Tuning a helical minibinder against an AraC family ligand binding domain

The surface covered by this binder was a largely hydrophobic stretch of strands and helices, with polar and charged residues along its rim. It belonged to an AraC family ligand binding domain-containing protein from Bacteroidaceae. All structures and binding changes described here were predicted by computer, not observed in an experiment.

Target sequence: MTRLPRHRVSDISETGIRLRLFSPDNIRETPVNYVHQDDYYIFGFIESGTCNIRIDFKDYELAVNKTALILPGQVHCFTHSDQLSAYLLMIDSVFVEETSQRAFEQYTLTSQLICLSPQQQFSIAAITSSP

Starting binder: GRRRRRRRRRRIIIIIIKAHRLFMFFIEAFFDAIAERDDDDGGDDDDSAEELRELKREFAEEKGDFRDRSQRTLRRLIRRVEEEEEEEEE

Predicted starting complex, target first:
Amino acid sequence: MTRLPRHRVSDISETGIRLRLFSPDNIRETPVNYVHQDDYYIFGFIESGTCNIRIDFKDYELAVNKTALILPGQVHCFTHSDQLSAYLLMIDSVFVEETSQRAFEQYTLTSQLICLSPQQQFSIAAITSSP
Amino acid sequence: GRRRRRRRRRRIIIIIIKAHRLFMFFIEAFFDAIAERDDDDGGDDDDSAEELRELKREFAEEKGDFRDRSQRTLRRLIRRVEEEEEEEEE
């Protein structure tokens, strides 16, 4: 193999938005474990358990109430998970305004994760538990 | 049948709405994280404090504008899915 796989938003969604749920009881939904890049944004939120991810040659451990941002073109793979319950949001870049794109690029030069505050934890729980 | 396709499209719309709410949450969380970083670098004089206040104002304005535009985009997307269902019924 001489080329890095590049996933396109058109392959994952007709609308440009896709939400994946991982849980320990659903073995058919597992994180992508090979090195690749995407042409869309990924926001990940760990509800419980842990997973490890390598992004642009750096290793991160994700745990409860952590949120990860992966930019289009960032090379990454999930390397391990343990009792993972998580949400993975995939968003076409057309939904992200240019100002936000620049801000995210600047932020990821030094950080890739956010630890959610208690107020943010409450807010996201209200969203994920709604019908 | 027609009933199964209609039920599937309704599920698609529900998932899109939840995903969009999560998207707005993530955008706001990352903007807040960016704003907090600038506070940690704050200077001791009036000029530095004014610059920090301006940056926070810009983030607040962008969040409002982004929220409004993103909501309109969501409504257009939902309408498009509903229109496709109607065309199939004709």
């Amino acid at each position: 193999m001489t080329r890095l796989p590049r996933h396109r938003v058109s392959d994952i969604s007709e609308t440009g938005i896709r939400l994946r749920l991982f849980s320990p009881d659903n073995i058919r939904e597992t994180p992508v474990n090979y090195v690749h890049q995407d042409d869309y944004y990924i926001f990940g939120f760990i509800e419980s358990g842990t997973c490890n991810i390598r992004i642009d040659f750096k290793d991160y451990e994700l745990a409860v109430n952590k949120t990860a941002l992966i930019l289009p073109g960032q090379v990454h793979c999930f390397t391990h998970s343990d009792q993972l319950s998580a949400y993975l949001l995939m968003i076409d870049s057309v939904f992200v305004e240019e100002t936000s794109q620049r801000a995210f690029e600047q932020y990821t030069l030094t950080s890739q994760l956010i630890c959610l505050s208690p107020q943010q934890q409450f807010s996201i729980a209200a969203i994920t538990s709604s019908p | 049948g027609r009933r199964r396709r209609r039920r599937r499209r309704r599920r698609i719309i529900i998932i899109i709405i939840k995903a969009h709410r999560l998207f707005m949450f993530f955008i706001e969380a990352f903007f807040d994280a960016i704003a907090e970083r600038d506070d940690d670098d704050g200077g001791d004089d009036d000029d530095s404090a004014e610059e920090l206040r301006e940056l926070k104002r810009e983030f607040a304005e962008e969040k409002g504008d982004f929220r409004d535009r993103s909501q309109r985009t969501l409504r257009r997307l939902i309408r498009r899915v509903e229109e496709e269902e109607e065309e199939e019924e004709e």

The 90-residue binder laid its first helix across target residues such as Phe43, Ile91, Phe104 and Ile127, while its second helix passed Phe95 and Glu97. Each step tested substitutions on the incumbent, the best design up to that point. Substitutions were always in the binder, and the contact partners named for binder residues belong to the target.

Step 1. I16L/A19F/R69P/L77I changed both helices. Binder Ile16 had grazed Thr15, and Ala19 had grazed Ile17, Leu19 and Leu89. Arg69 had formed a salt bridge with Glu97, and Leu77 had rested on Thr15 and Phe95. The combination was predicted to destabilize the complex and was dropped. Leu16 and Ile77 reached Ile17, and Phe19 spread across the strands, but Pro69 lost the bridge. Proline lacks the backbone hydrogen a helix needs, so it may have outweighed the extra packing.

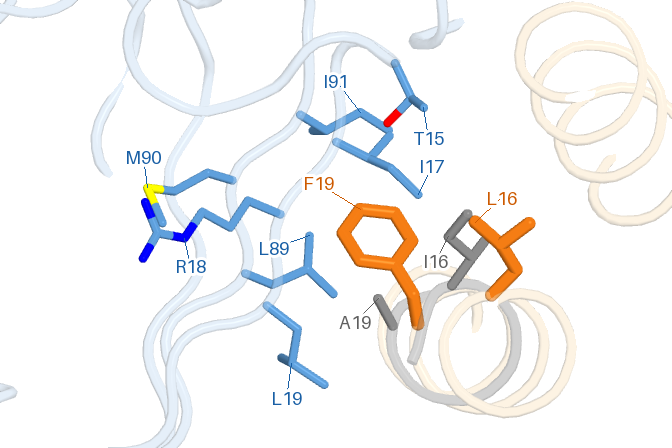
A19F and I16L near target Thr15, Ile17, Leu19 and Leu89, with old side chains in gray, new ones in orange and target residues in blue. Only one of the repeated predictions is pictured each time, with dashes for its possible hydrogen bonds; the discussion ignores those that don't recur across predictions.

Step 2. E62R reversed the charge of a second-helix residue that had only brushed Thr99. The mutant was expected to bind about as avidly as the incumbent, which stayed. Arg62 formed a salt bridge with Glu97, but ion pairs at a rim compete with water, which may explain the lack of benefit.

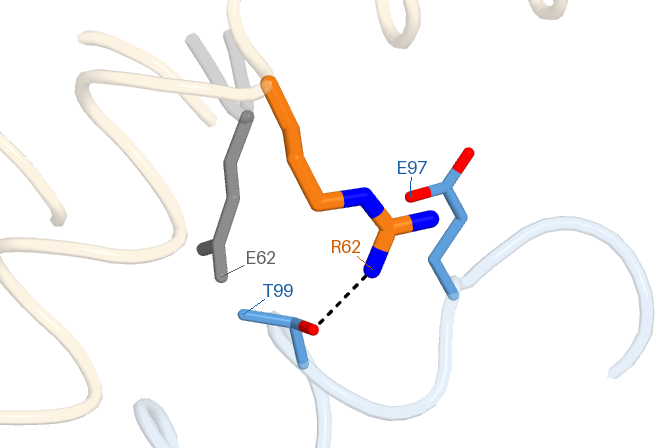
E62R with target Glu97 and Thr99.

Step 3. I16V/R21F/F23K/F30Y ran along the first helix. Binder Ile16 had skimmed Thr15, and Arg21 had lain on Ile127 and hydrogen-bonded to Ser130. Phe23 had covered Ile91, Phe95 and Val96, while Phe30 sat among Phe43, Leu69, Phe104, Tyr107 and Ile114. This binder was predicted to engage the target less tightly and was set aside. Tyr30 added hydrogen bonds to Thr67 and nearby backbone, but Phe21 lost the Ser130 bond and Lys23 brought a charge into a greasy site. Either could have been costly.

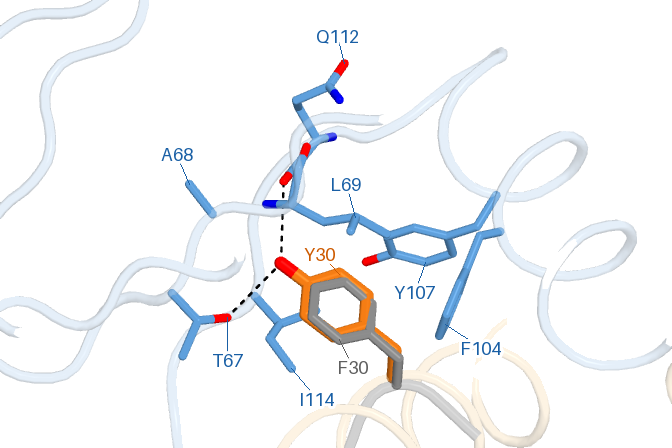
F30Y among target Thr67, Leu69, Phe104, Tyr107, Gln112 and Ile114.

Step 4. F30V/R69H replaced the binder's ring beside Phe104 and its salt bridge to Glu97. The computed stability of the complex was essentially unchanged, and the incumbent stood. Val30 kept Phe104, Tyr107 and Ile114 but no longer reached Phe43, Thr67 or Leu69. His69 lay against Glu97 and hydrogen-bonded to the Val94 backbone. Neither the ring nor the bridge appeared indispensable.

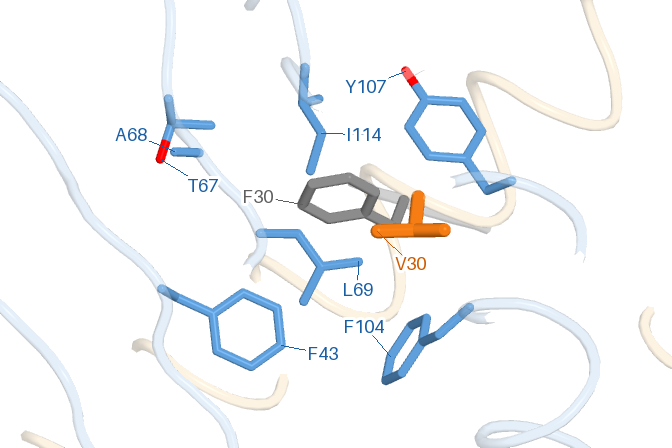
F30V with target Phe43, Leu69, Phe104, Tyr107 and Ile114.

Step 5. E62Q/R80L removed two charges from the second helix, where Glu62 had grazed Thr99 and Arg80 had grazed Glu14 and Thr15. Predicted binding matched the incumbent's closely, so neither was kept. Gln62 still only brushed Thr99 and Leu80 found no lasting partner, suggesting that little was at stake here.

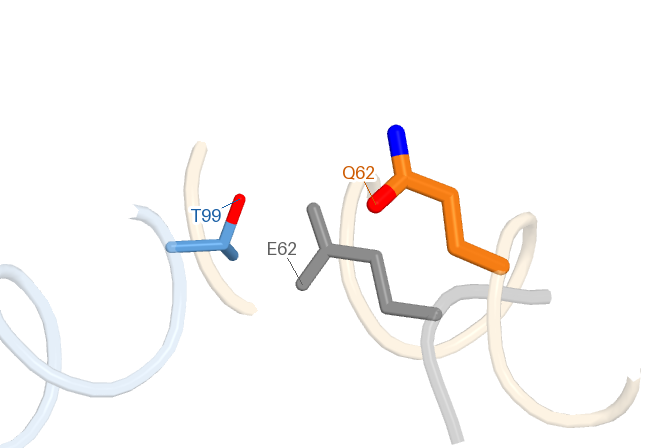
E62Q beside target Thr99.

Step 6. F23L/L77V trimmed two binder side chains that shared Phe95. Phe23 had also touched Ile91 and Val96, and Leu77 had touched Thr15. The binder bearing both was predicted to engage the target more tightly and became the incumbent. Leu23 packed against Phe43, Ile91 and Phe95, and Val77 kept both partners. Binder Phe31, Leu52 and Leu55 gained contacts with Ala103, Gln106 and Thr99, respectively. The helices may have settled more snugly, though this step alone could not say which substitution was responsible.

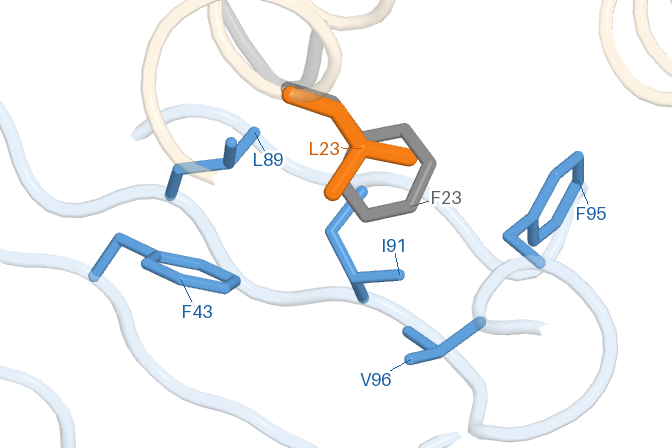
F23L with target Phe43, Ile91, Phe95 and Val96.

Step 7. F30L exchanged the binder ring that lay against Phe43, Leu69, Phe104, Tyr107 and Ile114. It was predicted to leave the complex about as stable, and was not adopted. Leu30 gave up Phe43 and Leu69, picked up Ala103 and held the rest. As with valine, a smaller hydrophobe seemed sufficient if it covered Phe104, Tyr107 and Ile114.

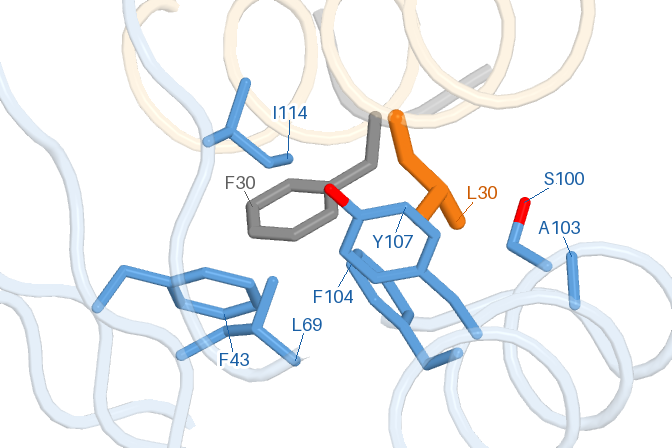
F30L near target Ala103, Phe104, Tyr107 and Ile114.

Step 8. E58K/F59M altered neighbors on the second helix. Glu58 had hydrogen-bonded to Thr99 and paired with Arg102, while Phe59 had just reached Thr99. The mutant was expected to bind much as the incumbent did and went no further. Lys58 put a positive charge near Arg102, and Met59 made only glancing contacts. Binder Glu62 took over the hydrogen bond to Thr99, perhaps offsetting the loss.

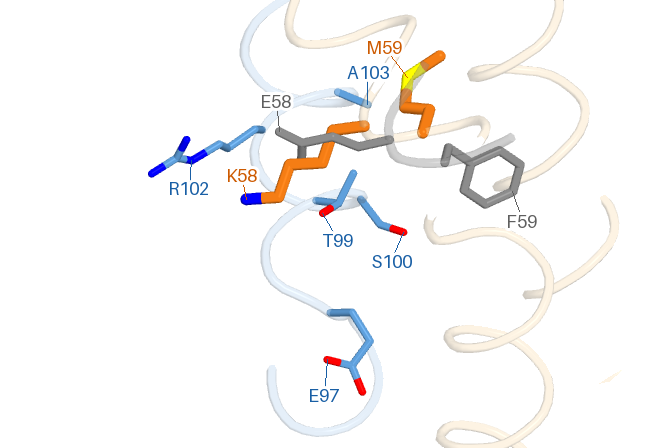
E58K and F59M near target Thr99, Arg102 and Ala103.

Step 9. L23Y/T73D changed binder Leu23, which touched Phe43, Ile91 and Phe95, and Thr73, which leaned on Phe95. In the model this binder engaged the target about as tightly as the incumbent, which remained. Tyr23 packed on Phe43, Ile91 and Val96 and hydrogen-bonded to the Phe95 backbone, while Asp73 stayed against Phe95. The site evidently had room for a ring, although the pairing obscured tyrosine's own effect.

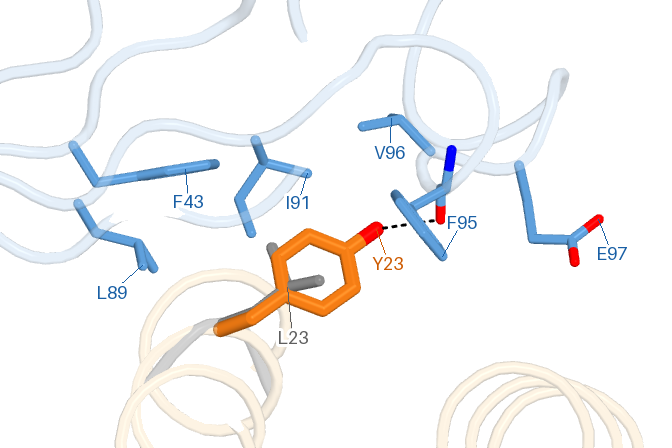
L23Y with target Phe43, Ile91, Phe95 and Val96.

Step 10. L23V shortened the binder leucine that spanned Phe43, Ile91 and Phe95. It was predicted to destabilize the complex severely and was rejected. Val23 touched Leu89 and Ile91 but reached neither aromatic ring, and binder Arg21 lost its bond to Ser130. Valine was probably too short to fill the site, and its branching close to the backbone also suits helices less well.

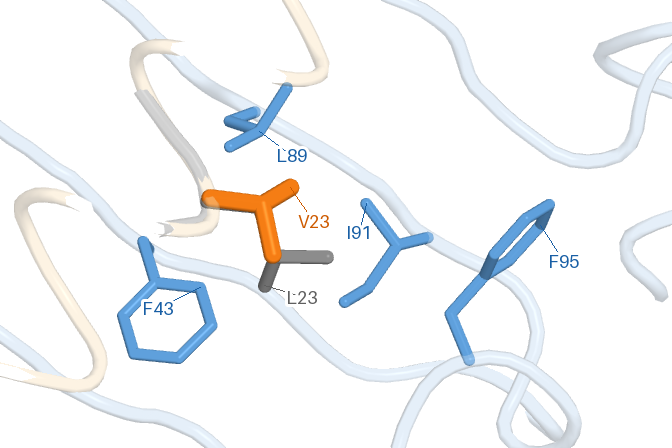
L23V near target Phe43, Leu89, Ile91 and Phe95.

Step 11. L23F put the original ring back in place of the leucine touching Phe43, Ile91 and Phe95. The mutant was expected to bind more avidly and took over as incumbent. Phe23 covered Ile91, Phe95 and Val96, probably filling the site better, and binder Ile16 and Ala19 now packed on Ile17. Only L77V separated this design from the start, so the predicted gain in step 6 could be traced to Val77. Its contacts, the same as leucine's, did not explain why.

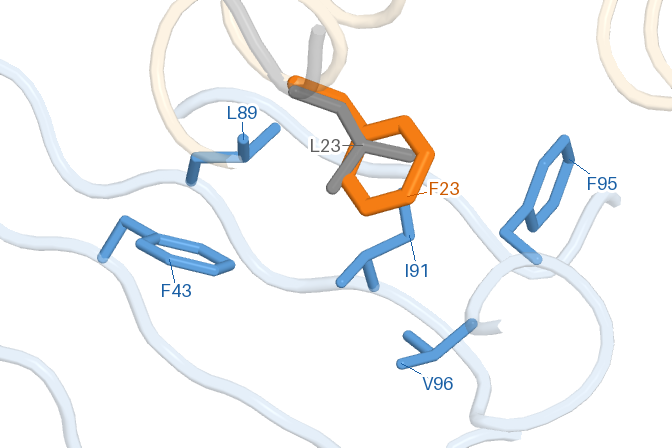
L23F with target Phe43, Ile91, Phe95 and Val96.

Step 12. K18G/R21V/L22Q/A29Y reworked the first helix. Binder Lys18 had packed on Leu19 and hydrogen-bonded to the backbone of Thr128 and Ser130, and Arg21 had held Ile127 and Ser130. Leu22 had nestled among Leu19, Ile124 and Ile127, while Ala29 grazed Ile114, Leu116 and Gln120. This binder was predicted to engage the target far less tightly and was discarded. It could not be placed on the target reliably, so its contacts were unknown. Plausibly, removing hydrogen-bond donors and making a hydrophobic anchor polar undid the grip, though glycine or the bulky tyrosine could have contributed.

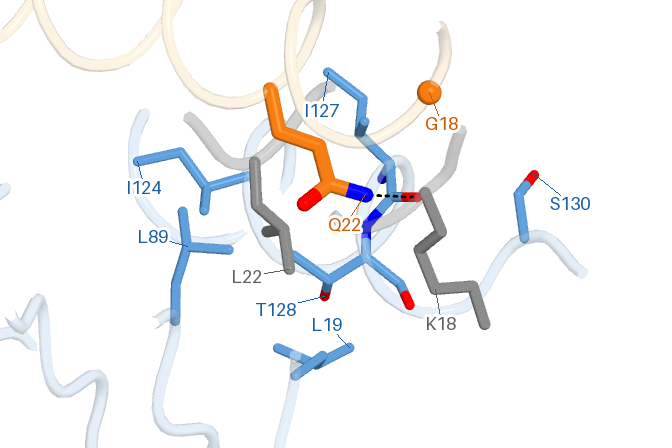
L22Q and K18G near target Leu19, Ile124, Ile127, Thr128 and Ser130.

Step 13. F26L/F31W/D39A/E62H touched both helices and the loop between them. Binder Phe26 had met Phe43, Phe45, Thr67, Leu89 and Ile124, and Phe31 had met Ser100 and Ala103. Asp39 had no regular partner, and Glu62 had bonded to Thr99. The modelled complex was about as stable as before, so nothing carried forward. Leu26 retained Phe43 and Phe45, Trp31 retained Ala103, and Ala39 and His62 made no lasting contact. New packing by binder Leu22 on Phe45 may have helped compensate for the smaller residue at 26.

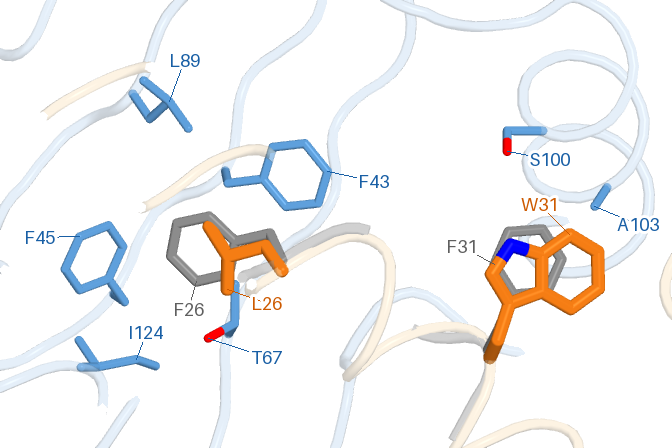
F26L and F31W with target Phe43, Phe45, Ser100 and Ala103.

Step 14. H20F/A29V/A33N/E84K changed residues around the edge of the interface. Binder His20 had rested on Phe95, Ala29 had skimmed Ile114, Leu116 and Gln120, Ala33 had brushed Ile114, and Glu84 had sat near the like-charged Glu14. The mutant was expected to bind more avidly and became the incumbent. Phe20 bridged Ile17 and Phe95, and Val29 packed on Gln120. Asn33 lay on Ile114 and hydrogen-bonded to Gln120 and the Cys115 backbone, while Lys84 formed a salt bridge with Glu14. Each suited its surroundings chemically, but their shares of the gain could not be separated.

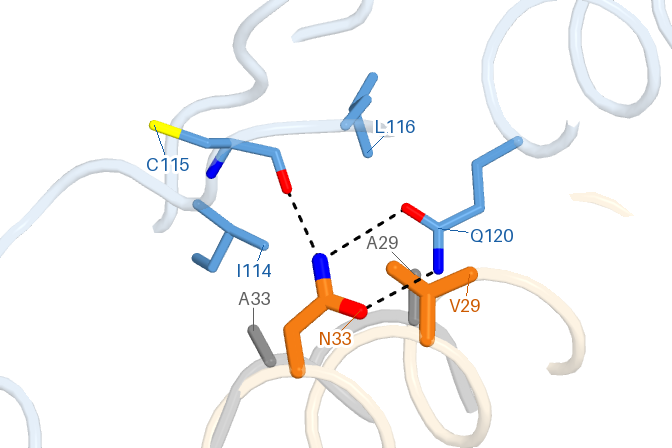
A33N and A29V with target Ile114, Cys115, Leu116 and Gln120.

Step 15. R57A shortened a second-helix arginine with no persistent target contact. The resulting binder was predicted to engage the target about as tightly, and the incumbent stayed. Ala57 made no lasting contact either, as befitted a position outside the interface.

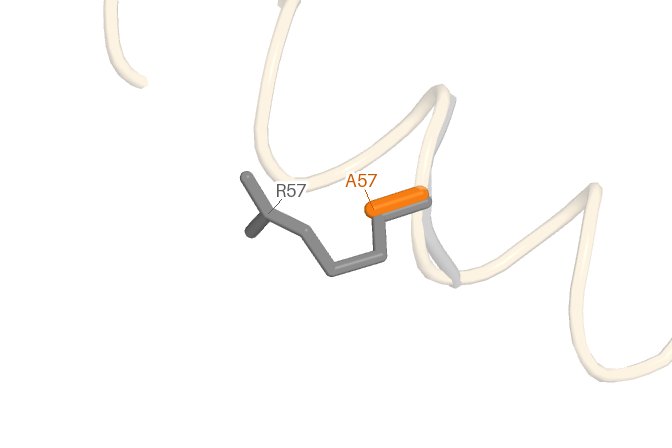
R57A, with no target residue near enough to be drawn.

Step 16. I34V removed one carbon from a binder side chain resting on Tyr107. It left the computed stability of the complex about the same and was not retained. Val34 still packed on Tyr107, so the extra carbon apparently added little.

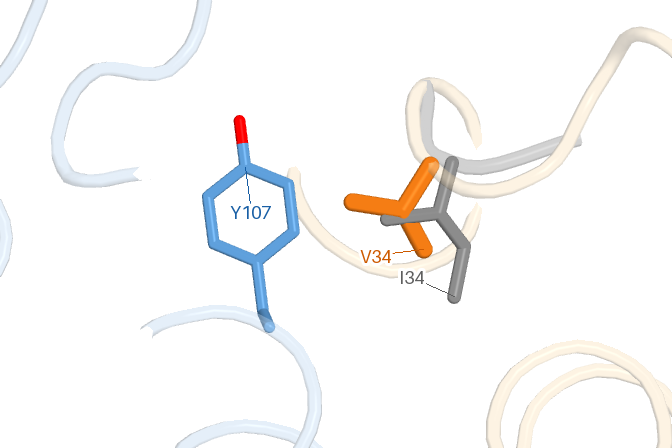
I34V against target Tyr107.

Step 17. L52Q/L55M replaced two second-helix leucines. Leu52 had covered Ala103, Gln106 and Tyr107, and Leu55 had covered Arg102 and Ala103. The mutant was expected to bind about as avidly as the incumbent, which held its place. Gln52 merely grazed Tyr107, Met55 kept Ala103, and binder Glu58 let go of Thr99. This flank therefore seemed a secondary part of the interface.

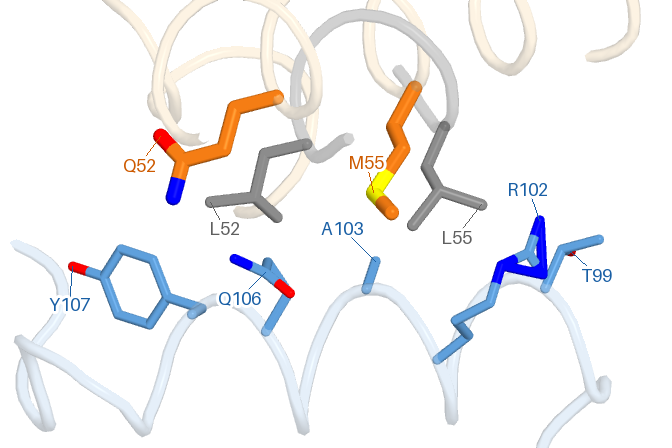
L55M and L52Q near target Arg102, Ala103, Gln106 and Tyr107.

Step 18. F20P/R21K/F31L/L52I altered binder Phe20, which lay on Ile17 and Phe95, and Arg21, which held Ile127 and Ser130. Phe31 had covered Thr99, Ser100 and Ala103, and Leu52 had covered Ala103, Gln106 and Tyr107. This binder was predicted to engage the target much less tightly and was dropped. It shifted on the surface: Pro20 and Leu31 lost their partners, Lys21 kept only Ile127, and Ile52 moved to Thr110. Proline within the main binding helix was a likely culprit, though it was not tested alone.

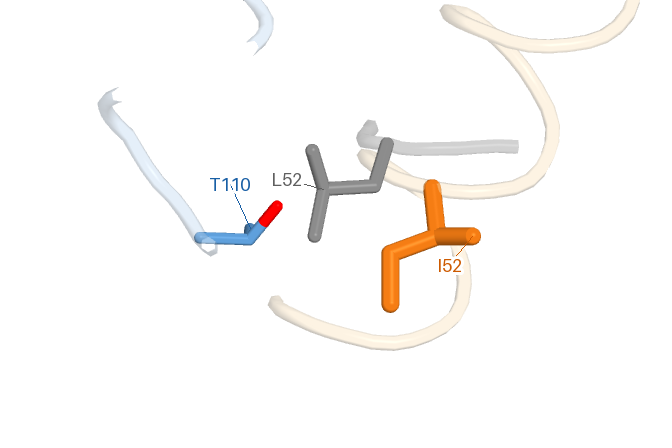
L52I near target Thr110, with the old binder superimposed on the new pose.

Step 19. A19E/E58P replaced binder Ala19, in light contact with Ile17, Leu19 and Leu89, and Glu58, hydrogen-bonded to Thr99. The pair was predicted to destabilize the complex and was not kept. Glu19 packed along the strands and bonded to the Leu19 backbone, while Pro58 lost Thr99. Losing that contact had been tolerated in step 17, so helix strain from proline, or a charge against hydrophobic residues, seemed the likelier cause.

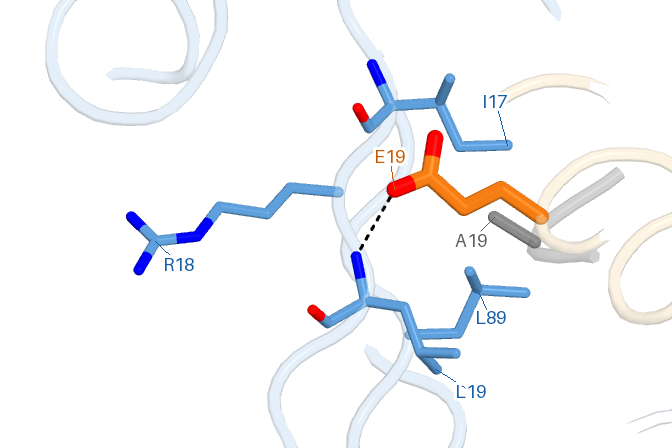
A19E with target Ile17, Arg18, Leu19 and Leu89.

The best design was the incumbent from step 14, carrying H20F/A29V/A33N/L77V/E84K. It was predicted to bind far better than the starting design, with a confidently modelled interface.

Final binder: GRRRRRRRRRRIIIIIIKAFRLFMFFIEVFFDNIAERDDDDGGDDDDSAEELRELKREFAEEKGDFRDRSQRTLRRVIRRVEEKEEEEEE

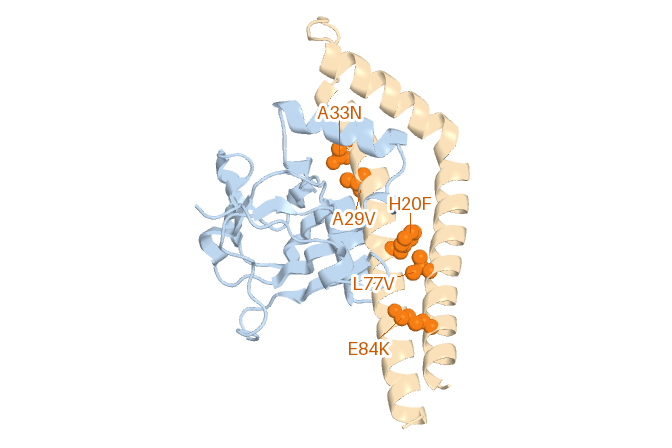
The final complex, with the target in pale blue, the binder in pale orange and side chains that differ from the start as orange spheres.

The predictions favored a continuous hydrophobic face on the binder's first helix, built from Leu22, Phe23, Phe25, Phe26 and Phe30. Position 23 needed a large hydrophobe against target Ile91 and its neighbors: phenylalanine beat leucine, and valine did far worse. Smaller hydrophobes were tolerated at binder positions 30 and 34, and at 26 within a combination. On the second helix, valine was preferred to leucine at 77, beside target Thr15 and Phe95.

Around that core, the favored design kept binder Lys18 and Arg21 bonding to the target's Thr128 and Ser130 region. It added, as a group, an aromatic at 20, a small hydrophobe at 29, a hydrogen-bonding amide at 33 and a positive charge at 84 facing target Glu14. Changing charges at binder positions 57, 58, 62 and 80 brought no predicted gain. The predictions argued against underfilling position 23 and, less directly because these came in combinations, against prolines in either helix, charged or polar residues at 19, 22 and 23 in place of the nonpolar ones, and giving up the hydrogen bonds at 18 and 21.